User: This nanobody covers a patch of strands and a neighboring loop on a Clostridia protein, the transcription regulator PadR N-terminal domain-containing protein.

The target is: MIRHFNERVKIMGRISNKDSRSAFEDSFKRATSPMMTLLLLNEKPMYVYNLSQELEKRSNSTYKMAFLYPVLYRLQEQGYVEEFSQEITDSHRTRNYYTITESGREYLRFMMKKYRELLNAVDIIMEYGLTDTVPQSETTVL

The starting nanobody is: QVQLQESGGGLVQAGGSLRLSCAASGNIASTSSRGWYRQAPGKEREFVAAITSTDWPMYADSVKGRFTISRDNAKNTVYLQMNSLKPEDTAVYYCASGDIKYWGQGTQVTVSS

In silico complex, binder last:
């Protein structure tokens, strides 16, 4: 049942022509969401609600809460994030913080460095394409 | 199994200081998060302070500026330095694991006028 439902949703999405512009943006956001999440948690522990609010605010609503739980779950599974429980004055309620671990800080540093390297490579190629200018006598065949 | 043992409680005059210790043993990482709670007679247990696995401190508003949480990972011990104590700080203080599943037996702190 659940698997067939998920398959139908994927098929309907492709049929509705979710255009390639949306797919590009969604893929980029999905790939960068772990880094964005760890960047925020590196500042301080946060409740899920506060984390989602900060993410949306700082990204000018480019990144949204809808995918945050799967990202947090995976980061926690990998040991990069831990959940810390705080008992509220009413002892029947708890509030859960997410906080970065030391492994998470190491992974964040790796992702930030890799992101900068990849971004630089993309920028170099983009600038070549935008200028569309290569000296005739120095043109190199790819 | 996890065991948490508090120590350092006692009787102190208002304005005085105490340092509580929470030593952990058993299957708990020395870098794991820990918290302090307190319960005064006739009141609900309340959060006091916590320290995360990366040493980020958190404090209840009522103790900010007066209490300092810290840890010594080599001793698997978390400390609560309590300065400028008030009679309102009188309570049994409990150490708890970050997930609040494990609790110590508590240590009494009494602040006299």
């Amino acid at each position: 049942m659940i698997r067939h439902f998920n398959e139908r949703v994927k098929i309907m999405g492709r049929i509705s022509n979710k255009d390639s512009r949306s797919a590009f943006e969604d893929s980029f956001k999905r790939a960068t969401s772990p880094m964005m999440t760890l960047l925020l948690l590196n500042e301080k522990p946060m409740y899920v609600y506060n984390l989602s609010q900060e993410l949306e605010k700082r990204s000018n609503s480019t990144y949204k809460m809808a995918f945050l739980y799967p990202v947090l779950y995976r980061l926690q599974e990998q040991g990069y994030v831990e959940e810390f429980s705080q008992e509220i004055t009413d002892s029947h309620r708890t509030r859960n913080y997410y906080t970065i671990t030391e492994s998470g800080r190491e992974y964040l540093r790796f992702m930030m460095k890799k992101y900068r390297e990849l971004l630089n490579a993309v920028d170099i190629i983009m600038e070549y394409g935008l200028t569309d200018t290569v000296p005739q006598s120095e043109t190199t065949v790819l | 199994q996890v065991q948490l043992q508090e120590s350092g409680g006692g009787l102190v005059q208002a304005g005085g200081s105490l340092r509580l210790s929470c030593a952990a043993s058993g299957n708990i990482a020395s870098t794991s998060s820990r918290g302090w709670y307190r319960q005064a007679p006739g009141k609900e247990r309340e959060f006091v302070a916590a320290i995360t696995s990366t040493d980020w401190p958190m404090y209840a508003d009522s103790v900010k500026g007066r209490f300092t949480i810290s840890r010594d990972n080599a001793k698997n011990t978390v400390y609560l330095q309590m300065n400028s104590l008030k009679p309102e700080d009188t309570a049994v203080y409990y150490c708890a694991s970050g997930d609040i599943k494990y609790w110590g037996q508590g240590t009494q702190v009494t602040v006299s006028s």

How do they meet?

Reply: All structures and binding effects here are computed, not measured. Numbering runs sequentially along each chain, without an antibody scheme. The binder's CDR2 lies over target P45, F84, Y97 and T99, while binder S33 and S53 hydrogen-bond to target E82. Binder G98 pairs backbone to backbone with target S85, and framework residues Y37 and R45 reach target E87.

User: Do S33N, S53D and D99V together raise, lower or preserve binding?

Reply: They lower predicted binding. Both binder serines originally hydrogen-bond to target E82, while binder D99 only grazes target S85. The variant has no reliable modeled placement. An aspartate beside E82 plausibly brings charge repulsion, but its effect isn't isolated.

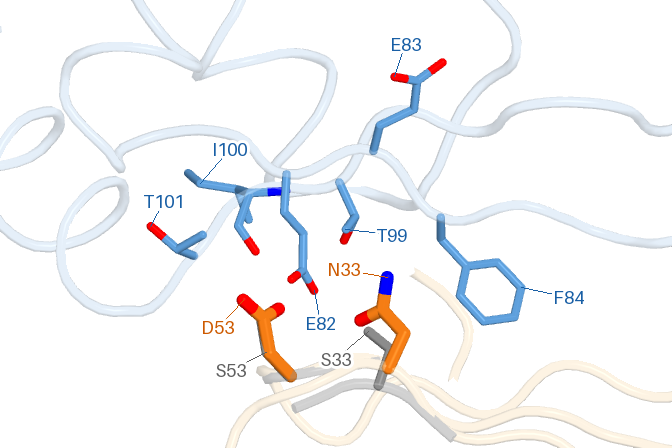
S53D and S33N are overlaid on the earlier pose near target E82, F84 and T101, with old side chains gray, new ones orange and target residues blue. The close-ups each come from a single predicted structure, whose polar contacts are dashed; a bond that most other predictions lack is treated as absent in the text.

User: Is the G98R variant going to bind worse than the start?

Reply: Yes, it is predicted to bind worse. Binder G98 shares a backbone hydrogen bond with target S85, and with arginine the binding arrangement becomes uncertain. Such a close approach may leave little room for a side chain.

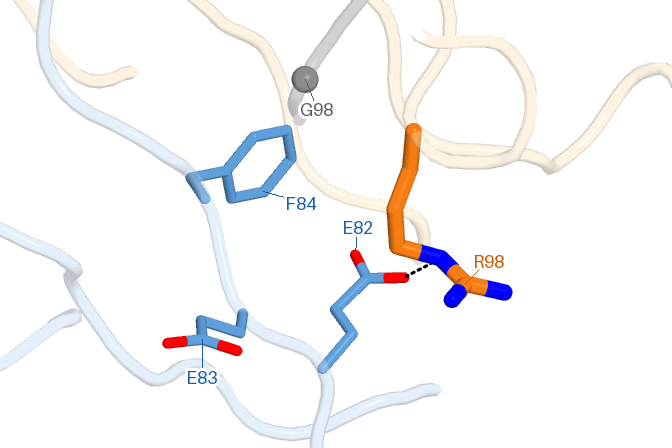
G98R is shown with target E82, E83 and F84.

User: Suppose I introduce S53D, G98D and D99E. What happens to binding?

Reply: Predicted binding decreases. These substitutions touch the binder's hydrogen bonds to target E82 and S85, and no trustworthy pose emerges. Extra negative charge probably suits a strand carrying E82 and E83 poorly, though losing the glycine could also be responsible.

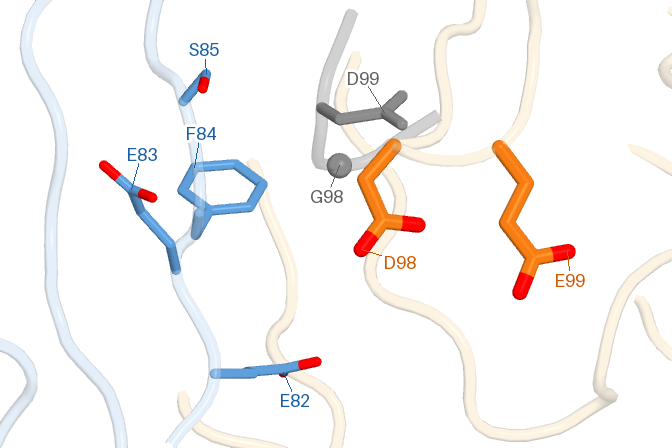
G98D and D99E are overlaid on the earlier pose beside target E82 through S85.

User: Do S33M, T54D and I100S improve affinity?

Reply: No, predicted affinity drops. In the start, binder S33 bonds to target E82, binder T54 rests against target T101 and R105, and binder I100 against target S85. Methionine lacks serine's hydroxyl, and serine offers less surface than isoleucine. Either could matter, but the new contacts are unresolved.

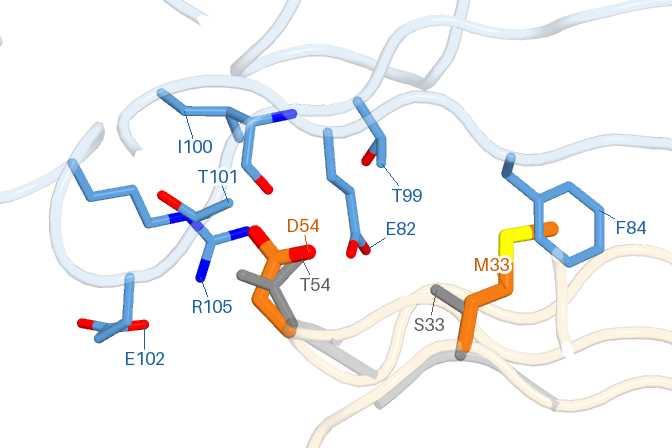
T54D and S33M are overlaid on the earlier pose near target E82, F84, T101 and R105.

User: Is the combination of S33N, A50R, T52D and D99G enhancing, neutral or detrimental?

Reply: Detrimental, by prediction. Binder A50 originally touches target F84, and binder T52 touches target T99. Putting charges into that largely nonpolar patch may be costly, though the variant settles into no dependable pose and the other substitutions could contribute.

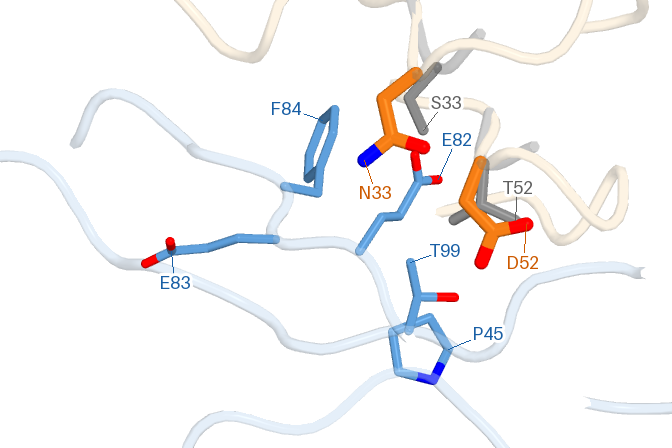
S33N and T52D are overlaid on the earlier pose near target P45, E82, F84 and T99.

User: True or false: A50D, T52D, T54W and G98A would boost affinity.

Reply: False; computed affinity goes down, and the binder's placement is unclear. Carboxylates replace the side chains facing target F84 and T99, a bulky ring replaces the threonine by target T101, and the glycine beside target S85 gains a methyl. Buried charge or crowding could each explain it.

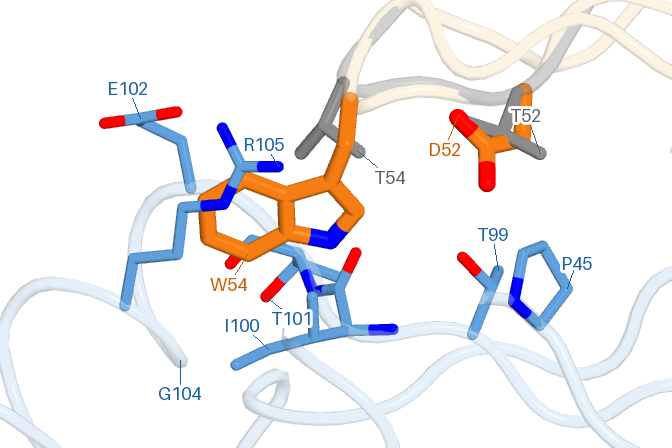
T54W and T52D are overlaid on the earlier pose near target P45, T99, T101 and R105.

User: Does T52L raise, lower or preserve binding?

Reply: It raises predicted binding by a large margin and becomes the running best. Threonine touches only target T99; leucine keeps that contact and also reaches target P45 and F84. Its longer, nonpolar side chain appears to fill the space between them, shielding hydrophobic surface from water.

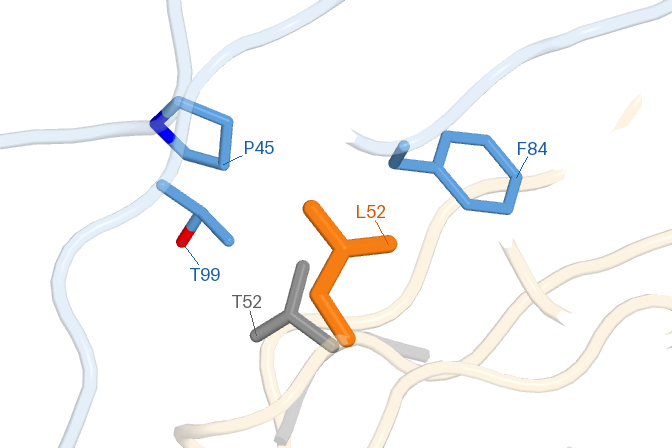
T52L is shown with target P45, F84 and T99.

User: With L52V, S53T, M58V and G98A added, is it going to bind worse?

Reply: Yes, far worse in the prediction, with no credible pose. In the running best, binder L52 spans target P45, F84 and T99, and binder M58 lies against target F84 and Y97. Valines may be too short for those jobs. The binder's hydrogen-bonding positions 53 and 98 change too, so the cause stays open.

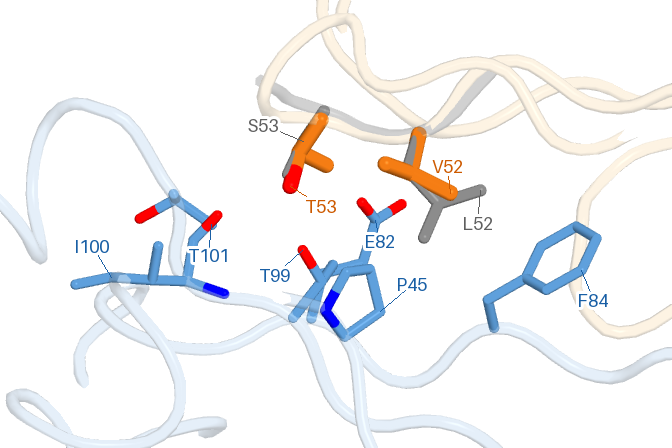
S53T and L52V are overlaid on the earlier pose near target P45, E82, F84 and T99.

User: What happens if I introduce W56F, M58L and D99N into the running best?

Reply: Predicted binding decreases sharply. Beforehand, binder W56 covers target E43, K44 and P45, binder M58 meets target F84 and Y97, and binder D99 skims target S85. The variant can't be placed with confidence, and the old contacts don't explain why such conservative substitutions cost so much.

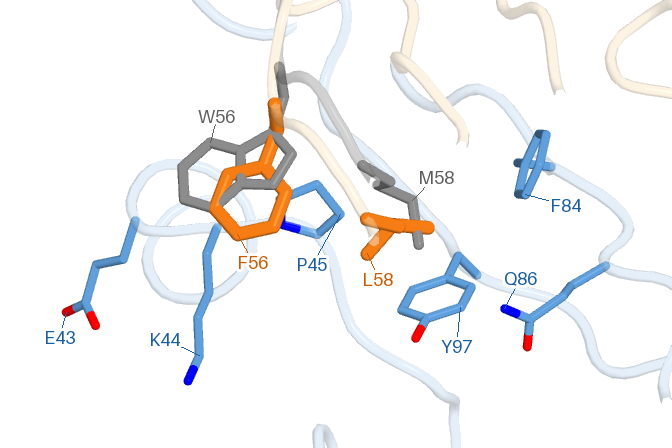
M58L and W56F are shown with target K44, P45, F84 and Y97.

User: Do S32T, L52N and D99G improve affinity?

Reply: No, modeled affinity drops below the running best. Binder N52 hydrogen-bonds to target T99 but gives up leucine's contacts with target P45 and F84. Binder T32 and G99 make only glancing contacts. The binder shifts, gaining a hydrogen bond from its S53 to target R105, while its Y37 and R45 lose target E87. The new polar bonds apparently don't repay those losses.

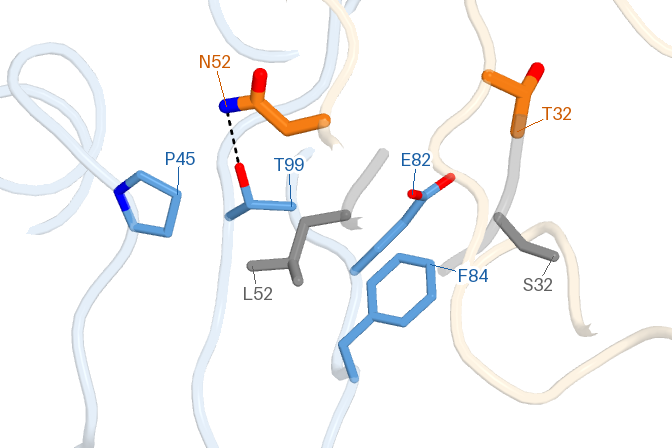
L52N and S32T are shown with target P45, E82, F84 and T99.

User: How would you classify T54E, W56F and G98M: enhancing, neutral or detrimental?

Reply: Strongly detrimental, as predicted against the running best. Binder T54 sits against target I100, T101 and R105, binder W56 on the target's loop, and binder G98 at target S85. No reliable pose remains. This fits a need for glycine at binder position 98, although the other substitutions prevent a clean reading.

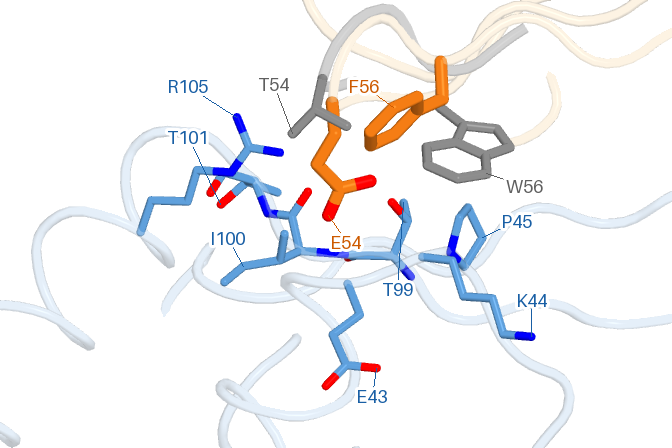
T54E and W56F are overlaid on the earlier pose near target K44, P45, T101 and R105.

User: True or false: L52V, W56M, M58Y and I100N would boost affinity.

Reply: False; expected affinity falls far below the running best, and the complex is poorly defined. The binder side chains covering target P45, F84 and Y97 all change shape, and the one beside target S85 turns polar. Hydrophobic character alone may be insufficient without a matching shape.

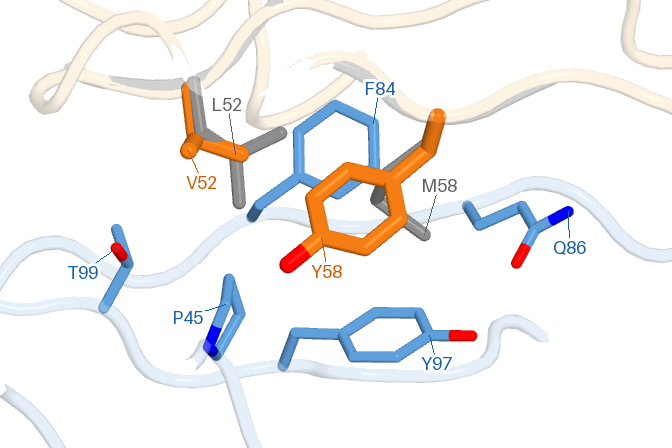
L52V and M58Y are overlaid on the earlier pose near target P45, F84, Y97 and T99.

User: Do S53G, W56F, M58L and I100K raise, lower or preserve binding?

Reply: They raise predicted binding, and all carry forward into the running best. Binder F56 keeps target K44 and P45 and trades E43 for Y97, while binder L58 retains target F84 and Y97. Binder G53 gives up serine's hydrogen bonds, and binder K100 bonds to the backbone of target S85.

The pose shifts: binder F47 gains target F84 and binder L52 gains target Y97, while binder S33 leaves F84 and binder Y37 leaves target E87. A snugger hydrophobic cluster may explain the gain. W56F and M58L also appear in the losing variant with D99N, so context seems to matter.

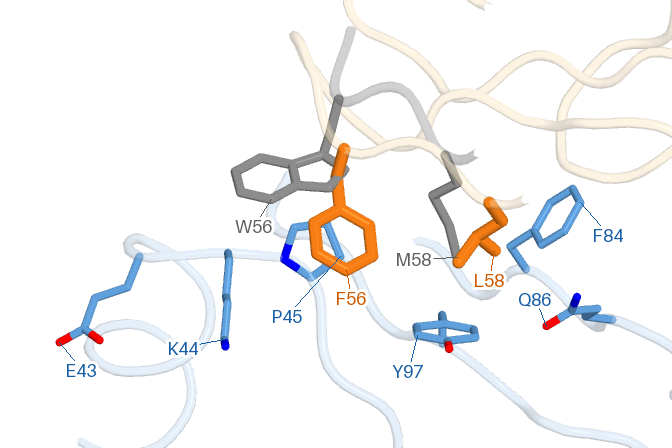
W56F and M58L are shown with target K44, P45, F84 and Y97.

User: With P57T, Y59F and D99N on top, is it going to bind worse?

Reply: No, it is predicted to bind better, and becomes the running best. Binder D99 has no stable contact, whereas N99 rests against target E83 and F84 and hydrogen-bonds to target S85, including its backbone. A neutral amide plausibly approaches this acidic strand more easily. Binder S32 gains a bond to target E82, and binder K100 loses its bond to S85. Binder positions 57 and 59 contribute little contact before or after, but indirect effects can't be excluded.

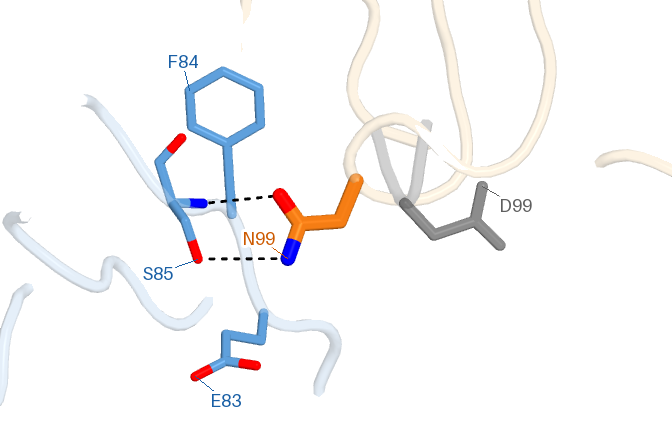
D99N is shown with target E83, F84 and S85.

User: And if I then introduce K100N, what happens?

Reply: Predicted binding decreases. In the running best, binder K100 forms a salt bridge with target E87; the shorter, neutral asparagine finds no lasting partner. Other contacts rearrange, with binder F47 and L58 leaving target F84 and binder S33 gaining it. Lysine's charge and reach probably help hold the binder in position.

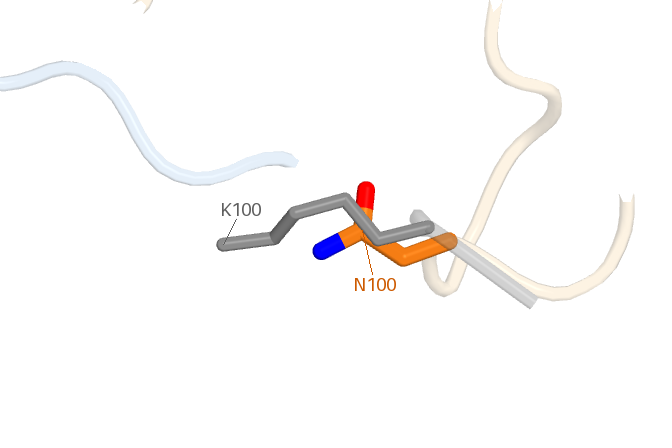
K100N is shown with the old binder overlaid on the new pose and no target residue near enough to draw.

User: Which design is best overall, and what does this target want?

Reply: The best carries T52L, S53G, W56F, P57T, M58L, Y59F, D99N and I100K. It has a confidently modeled interface and is predicted to bind far better than the start.

Its sequence is: QVQLQESGGGLVQAGGSLRLSCAASGNIASTSSRGWYRQAPGKEREFVAAILGTDFTLFADSVKGRFTISRDNAKNTVYLQMNSLKPEDTAVYYCASGNKKYWGQGTQVTVSS

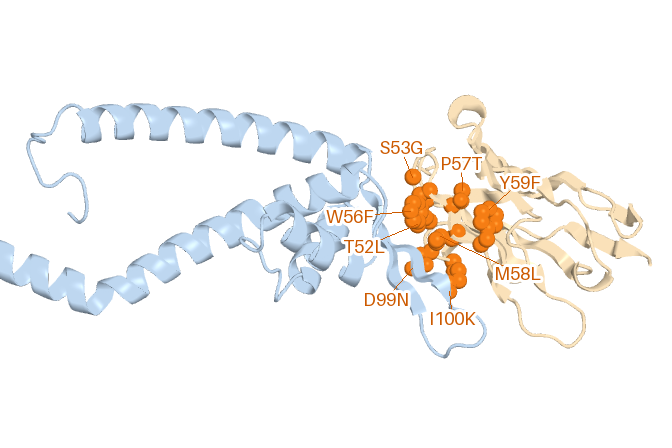
The whole final complex shows the target in pale blue, the binder in pale orange and substituted side chains as orange spheres.

The predictions favor a hydrophobic core over target P45, F84 and Y97. Leucine at binder position 52 has the clearest support, accompanied by F47, A50, F56 and L58. Around that core they favor polar partners: binder S32 and S33 for target E82, binder N99 for target S85, and binder K100 for target E87.

They disfavor replacing binder G98, since every such variant loses, though only arginine is tried alone. More tentatively, because these changes come in combinations, they disfavor short or polar residues at binder position 52, charges facing target F84, and added acids near target E82 and E83.